# Substitutions in a minibinder against a polymerase beta nucleotidyltransferase domain-containing protein

The target was a bacterial polymerase beta nucleotidyltransferase domain-containing protein, or possibly one domain of it.

Target sequence: MNDLAARTGLPAAAVQAIQQVLAACPAVKQALLYGSRAKGNYKRGSDIDLTLKGDALTYRDLLRLMDELDDLLLPYMIDLSLYAQIDNPALREHIDRVGVVFYQR

Starting binder sequence: NKEEEKLEKIKLIRRLLFKAAKKDPEEREEYYEKAFDILEELVESGEISKEDINILLDALDVIVDDRPEFKKFKEEFEEVAKLVQ

All structures here were computed rather than measured, so every effect on binding is a prediction.

## Aspartate 66 to asparagine and valine 80 to leucine

Changing the binder's aspartate 66 to asparagine and valine 80 to leucine produced no real change in predicted binding. Asn66, in helix 3, kept the aspartate's hydrogen bond to the backbone of target Gly45 and also nestled against that glycine, suggesting that the charge was dispensable here. Position 80, in helix 4, had no lasting target contact with either side chain. Nearby contacts shifted, but neither substitution was kept.

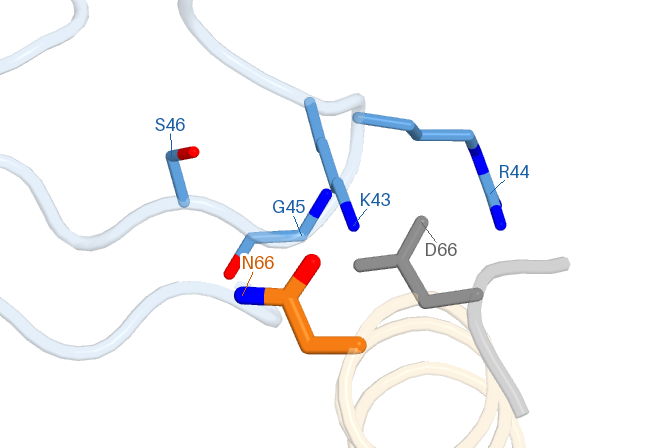
Aspartate 66 to asparagine beside target Lys43, Arg44 and Gly45, with the old side chain gray, the new one orange and target residues blue. Dashes in these pictures mark polar contacts in a single prediction; the description keeps to bonds found in a majority of the models.

## Aspartate 66 to leucine

According to the model, aspartate 66 to leucine likely diminished binding. The variant could not be placed reliably on the target. Leucine resembles aspartate and asparagine in size, but its side chain cannot hydrogen-bond to target Gly45, so polarity probably mattered.

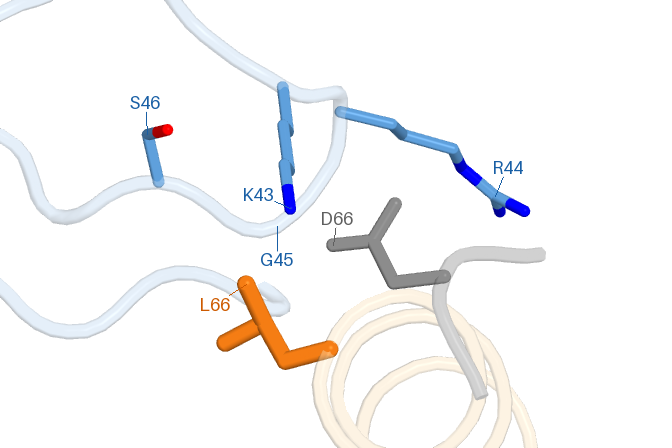
Aspartate 66 to leucine near target Lys43, Arg44, Gly45 and Ser46.

## Arginine 14 to tyrosine

With arginine 14 to tyrosine, the binder likely fell far below the parent sequence in affinity. Arg14, in helix 1, had formed a salt bridge with target Asp70, rested against Leu73 and hydrogen-bonded to the backbone of Leu74 and Tyr76. The variant had no dependable bound structure; a rigid, neutral ring presumably could not reproduce that network.

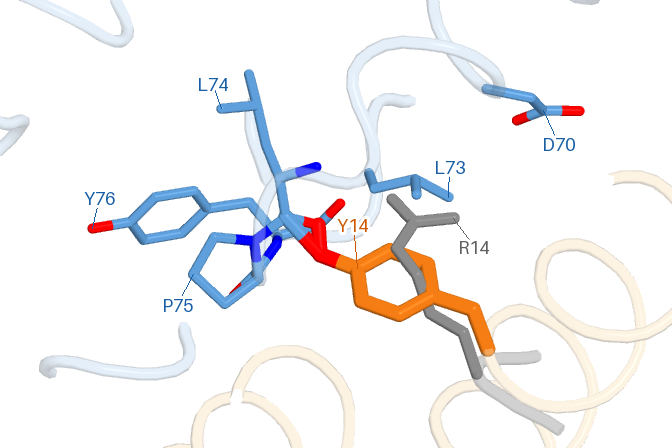
Arginine 14 to tyrosine near target Asp70, Leu73, Leu74 and Tyr76.

## Phenylalanine 18 to isoleucine and valine 62 to leucine

The variant combining phenylalanine 18 to isoleucine with valine 62 to leucine was predicted to bind worse. Phe18, in helix 1, had covered target Pro75, Tyr76 and Met77, while Val62, in helix 3, met Arg44 and Pro75. Both replacements were hydrophobic, hinting that shape mattered, but the binding geometry became uncertain and neither could be blamed individually.

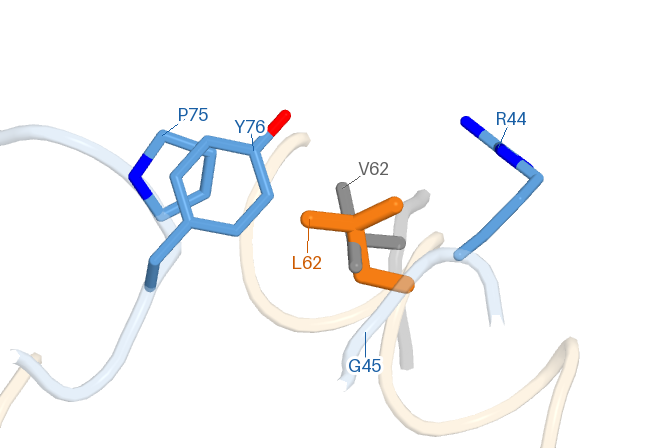
Valine 62 to leucine near target Arg44, Gly45, Pro75 and Tyr76.

## Aspartate 58 to tyrosine

Aspartate 58 to tyrosine made the binder a better predicted partner for the target. In helix 3, Asp58 had only grazed target Pro75, whereas Tyr58 settled against it. Aromatic rings pair well with proline, so the gain plausibly came from covering its nonpolar surface. This variant became the parent sequence.

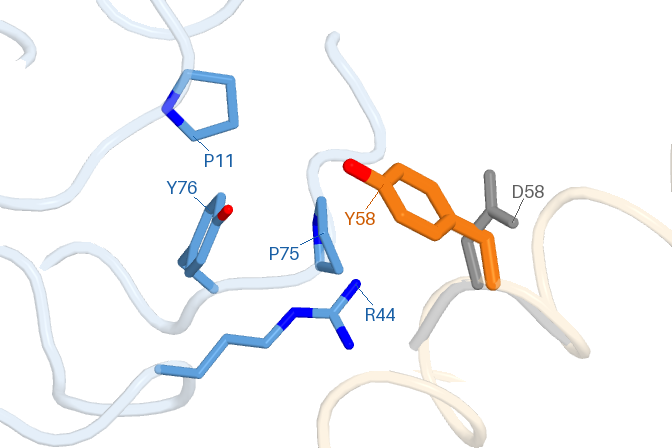
Aspartate 58 to tyrosine near target Pro11, Arg44, Pro75 and Tyr76.

## Arginine 15 to glutamine

The outcome of arginine 15 to glutamine was essentially unchanged predicted binding. Arg15, in helix 1, had formed a salt bridge with target Asp70, which Gln15 hardly reached. Meanwhile, binder Lys22 gained contact with target Met77. The bridge may have been expendable because binder Arg14 also paired with Asp70. The parent sequence stayed unchanged.

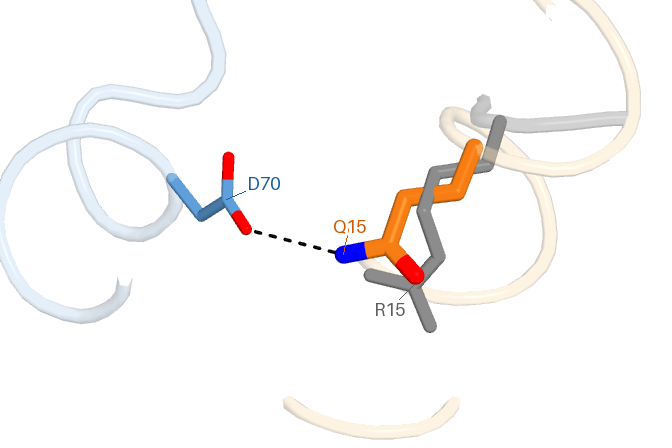
Arginine 15 to glutamine beside target Asp70.

## Leucine 7 to glutamate

The model indicated that leucine 7 to glutamate likely diminished binding greatly. Leu7, in helix 1, had leaned against target Leu73, and the variant found no trustworthy placement. Glutamate probably both spoiled a hydrophobic contact and brought negative charge near target Asp71.

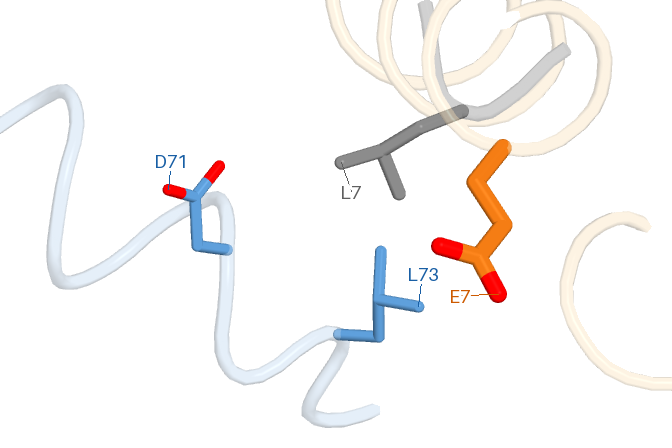
Leucine 7 to glutamate near target Asp71 and Leu73.

## Lysine 11 to arginine and phenylalanine 18 to tyrosine

With lysine 11 to arginine and phenylalanine 18 to tyrosine, the binder likely bound far more weakly than the parent sequence. Lys11, in helix 1, had formed salt bridges with target Asp67 and Asp71 and lain along Asp70; Phe18 had covered the target's Pro75 to Met77 stretch. No reliable complex emerged. The bulkier cation or the added hydroxyl might have fitted poorly, but their effects could not be separated.

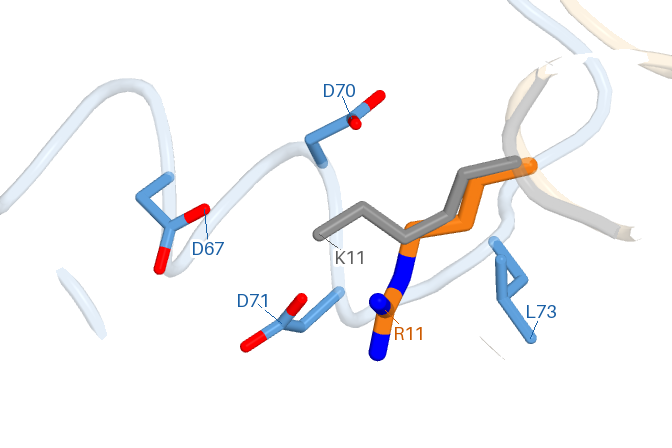
Lysine 11 to arginine, laid onto the earlier design's pose, near target Asp67, Asp70, Asp71 and Leu73.

## Alanine 59 to isoleucine

The alanine 59 to isoleucine variant bound the target far better in the model. Both side chains, in helix 3, touched target Pro75, so a new partner did not explain the gain. The larger isoleucine probably filled the space beside the proline more completely. It joined Tyr58 in the parent sequence.

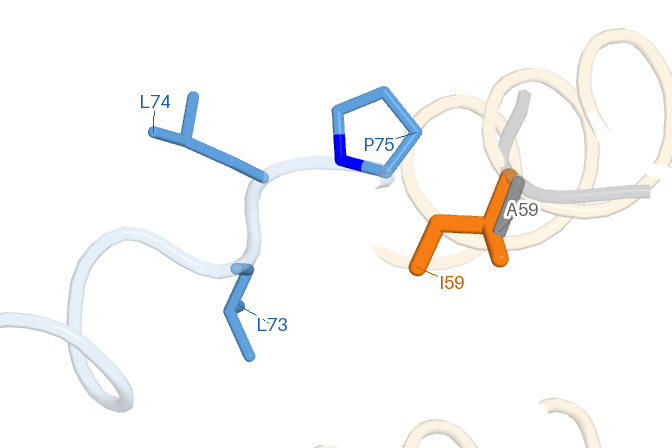
Alanine 59 to isoleucine near target Leu73, Leu74 and Pro75.

## Aspartate 66 to glutamate

Aspartate 66 to glutamate weakened the binder's predicted hold on the target. In the current parent sequence, Asp66 lay against target Lys43 and formed a salt bridge with it. Glu66 still touched the lysine but lost the bridge, suggesting that the longer side chain positioned its charge less well.

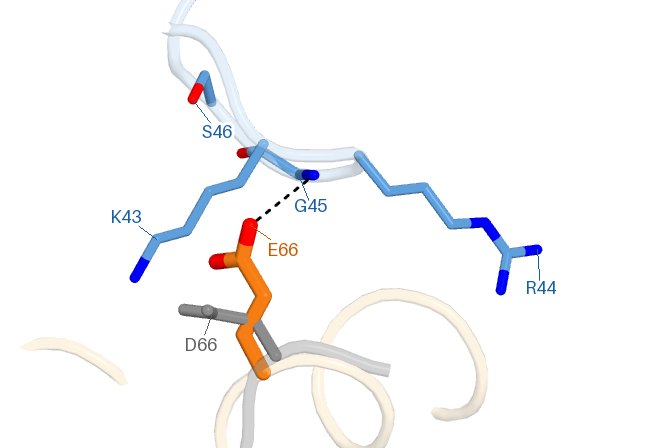
Aspartate 66 to glutamate near target Lys43, Arg44, Gly45 and Ser46.

## Arginine 14 to lysine

The outcome of arginine 14 to lysine was a predicted loss of binding. Lys14 preserved the hydrogen bonds to the backbone of target Leu74 and Tyr76 but gave up the Asp70 salt bridge and the Leu73 contact. Positive charge alone was apparently insufficient: arginine's broad guanidinium group can engage more partners at once than lysine's amine.

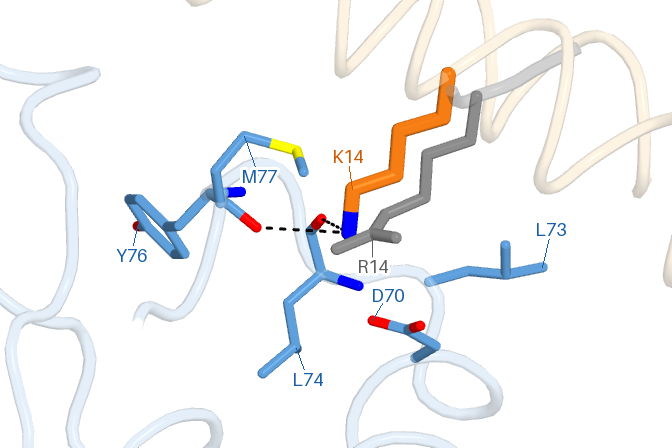
Arginine 14 to lysine near target Asp70, Leu73, Leu74 and Tyr76.

## Arginine 14 to alanine

By the model's account, arginine 14 to alanine likely diminished binding severely, and it left the complex poorly defined. A methyl group offers neither charge for target Asp70 nor hydrogen bonds for the neighboring backbone. The milder loss with lysine suggested that the backbone bonds it retained were valuable.

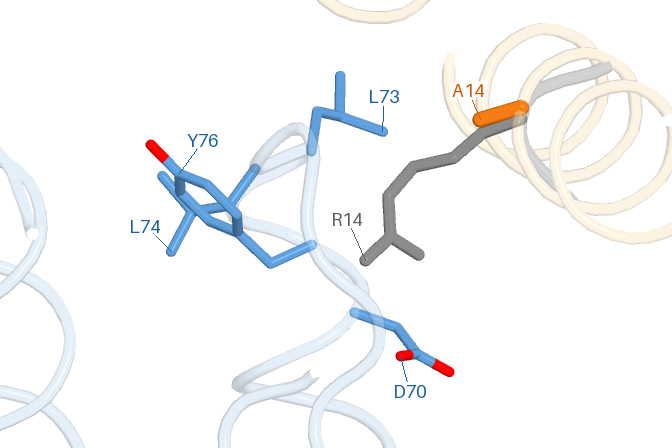
Arginine 14 to alanine, laid onto the earlier design's pose, near target Asp70, Leu73, Leu74 and Tyr76.

## Phenylalanine 18 to tryptophan

With phenylalanine 18 to tryptophan, the binder likely fell below the parent sequence in affinity. Trp18 kept contact with target Met77 and reached Gly45, but left Pro75 and Tyr76. The larger ring seemed unable to sit where phenylalanine had.

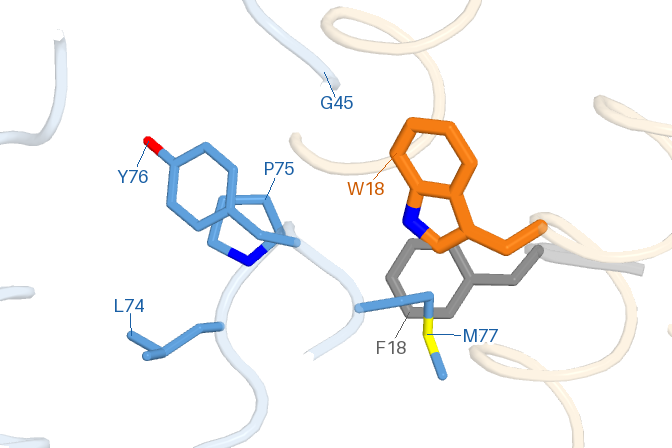
Phenylalanine 18 to tryptophan near target Gly45, Pro75, Tyr76 and Met77.

## Arginine 14 to methionine

The arginine 14 to methionine variant was predicted to bind much worse, with no convincing placement on the target. Methionine is long and flexible enough to mimic arginine's stem, but lacks its charged, hydrogen-bonding tip. Hydrophobic contact with target Leu73 was therefore unlikely to be this position's main contribution.

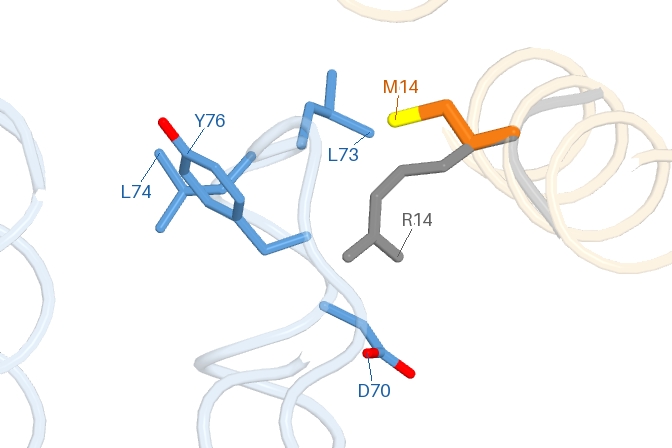
Arginine 14 to methionine, laid onto the earlier design's pose, near target Asp70, Leu73, Leu74 and Tyr76.

## Isoleucine 59 to alanine and valine 62 to isoleucine

Together, isoleucine 59 to alanine and valine 62 to isoleucine made the binder a poorer predicted partner. Position 59 still touched target Pro75, and position 62 still touched Arg44 and Pro75. Undoing the earlier gain at 59 could account for the loss, so the effect of Ile62 itself remained unknown.

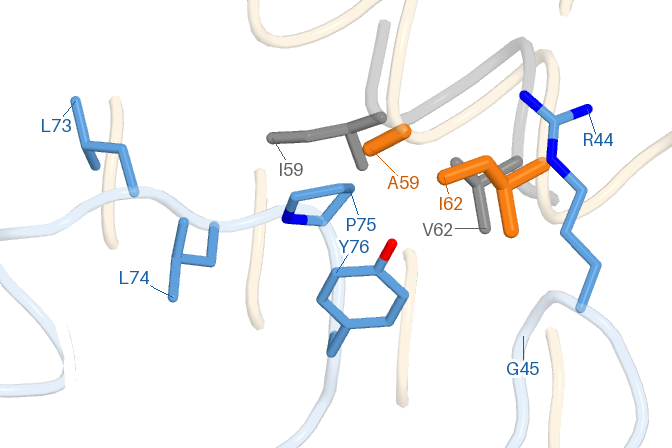
Isoleucine 59 to alanine and valine 62 to isoleucine near target Arg44, Leu73 and Pro75.

## Phenylalanine 18 to methionine and aspartate 66 to glutamate

The outcome of phenylalanine 18 to methionine with aspartate 66 to glutamate was weaker predicted binding. Met18 retained the contacts with target Pro75, Tyr76 and Met77, and this time Glu66 kept the salt bridge to target Lys43. The contacts thus did not explain the loss, and a broken bridge may not have been the whole story for glutamate earlier. Since Glu66 alone had been unfavorable, methionine was not necessarily responsible.

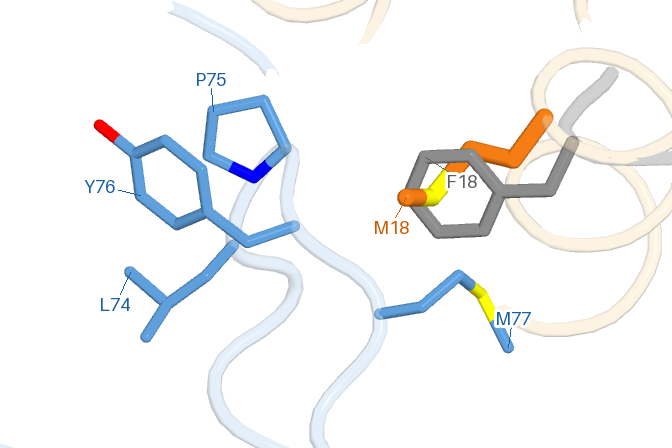
Phenylalanine 18 to methionine near target Leu74, Pro75, Tyr76 and Met77.

## Lysine 11 to arginine and arginine 14 to aspartate

In the model, lysine 11 to arginine with arginine 14 to aspartate likely diminished binding sharply. The original side chains had engaged target Asp67, Asp70 and Asp71, and the variant could not be positioned with any assurance. Asp14 would be expected to repel target Asp70, which might suffice as an explanation. Arg11 was again not assessed alone.

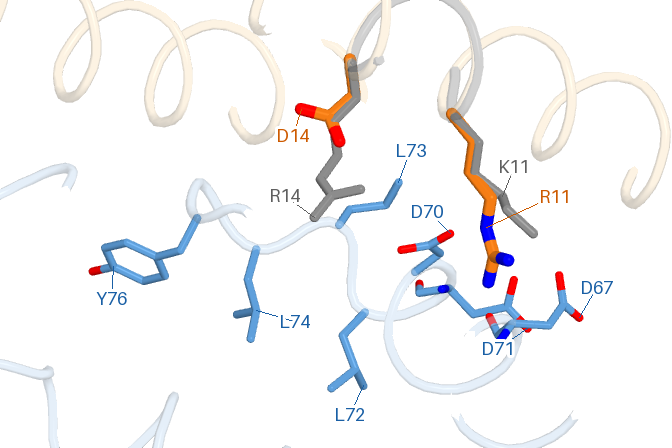
Lysine 11 to arginine and arginine 14 to aspartate, laid onto the earlier design's pose, near target Asp67, Asp70 and Asp71.

## Isoleucine 10 to leucine and leucine 12 to alanine

With isoleucine 10 to leucine and leucine 12 to alanine, the binder likely surpassed the parent sequence in affinity. Position 10 met target Leu73 before and after, while position 12 had no persistent target contact. Binder Leu7 newly touched target Asp71. Helix 1 may have seated slightly differently, but neither substitution could be credited alone. Both entered the parent sequence.

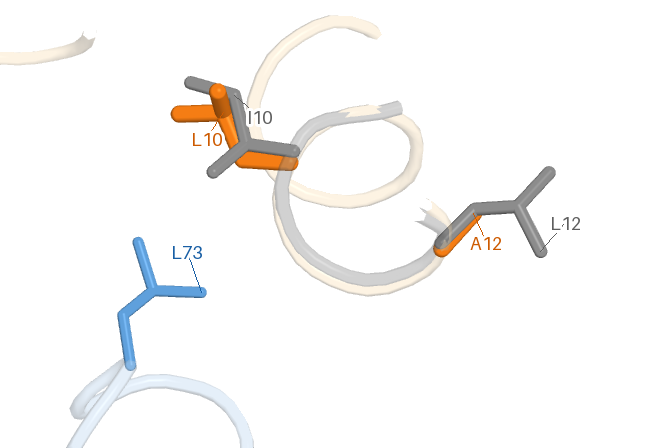
Isoleucine 10 to leucine and leucine 12 to alanine, with target Leu73.

## Aspartate 65 to serine

The aspartate 65 to serine variant was predicted to bind about as well as the parent sequence. Both side chains, in helix 3, rested against target Arg44, so charge seemed unnecessary here. Binder Asp66 exchanged its salt bridge with target Lys43 for close contact with that lysine and a hydrogen bond to the Gly45 backbone. The substitution was not kept.

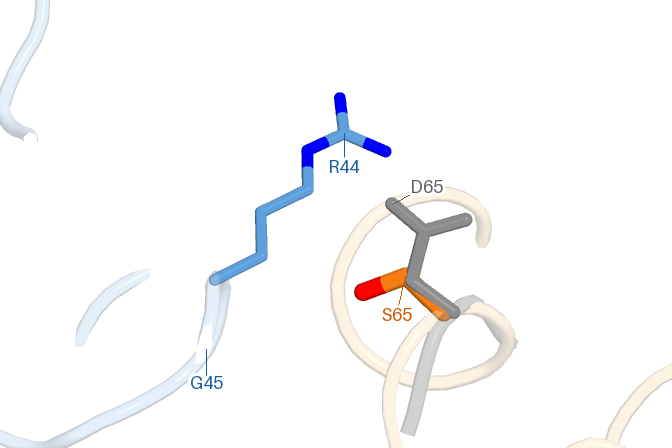
Aspartate 65 to serine beside target Arg44 and Gly45.

## What the predictions favored for this target

The best design carried isoleucine 10 to leucine, leucine 12 to alanine, aspartate 58 to tyrosine and alanine 59 to isoleucine. It was predicted to bind far better than the starting binder, through a confidently modeled interface.

Final binder sequence: NKEEEKLEKLKAIRRLLFKAAKKDPEEREEYYEKAFDILEELVESGEISKEDINILLYILDVIVDDRPEFKKFKEEFEEVAKLVQ

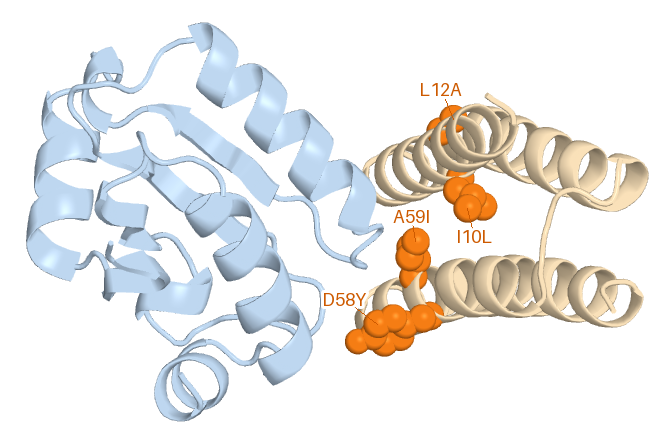
The whole final complex, with the target pale blue, the binder pale orange and side chains that differ from the start as orange spheres.

The predictions favored positive side chains facing the target's acidic helix. Binder Arg14 paired with target Asp70 and bonded to the adjoining loop backbone, and every replacement lowered predicted binding. Binder Lys11 bridged target Asp67 and Asp71, though it was never changed alone. Binder Arg15 appeared dispensable.

They also favored well-fitted nonpolar cover for the target's loop from Leu73 to Met77. Binder Leu7, Leu10 and Ile55 met Leu73, while binder Phe18, Tyr58, Ile59 and Val62 surrounded Pro75. Larger side chains helped at 58 and 59, but tryptophan at 18 did not.

Beside target Lys43, Arg44 and Gly45, the model preferred a short polar residue at binder position 66 and tolerated serine at 65. The choices to avoid, by these predictions, were replacing binder Arg14, putting negative charge at 7, oversizing the ring at 18, and making 66 longer or hydrophobic.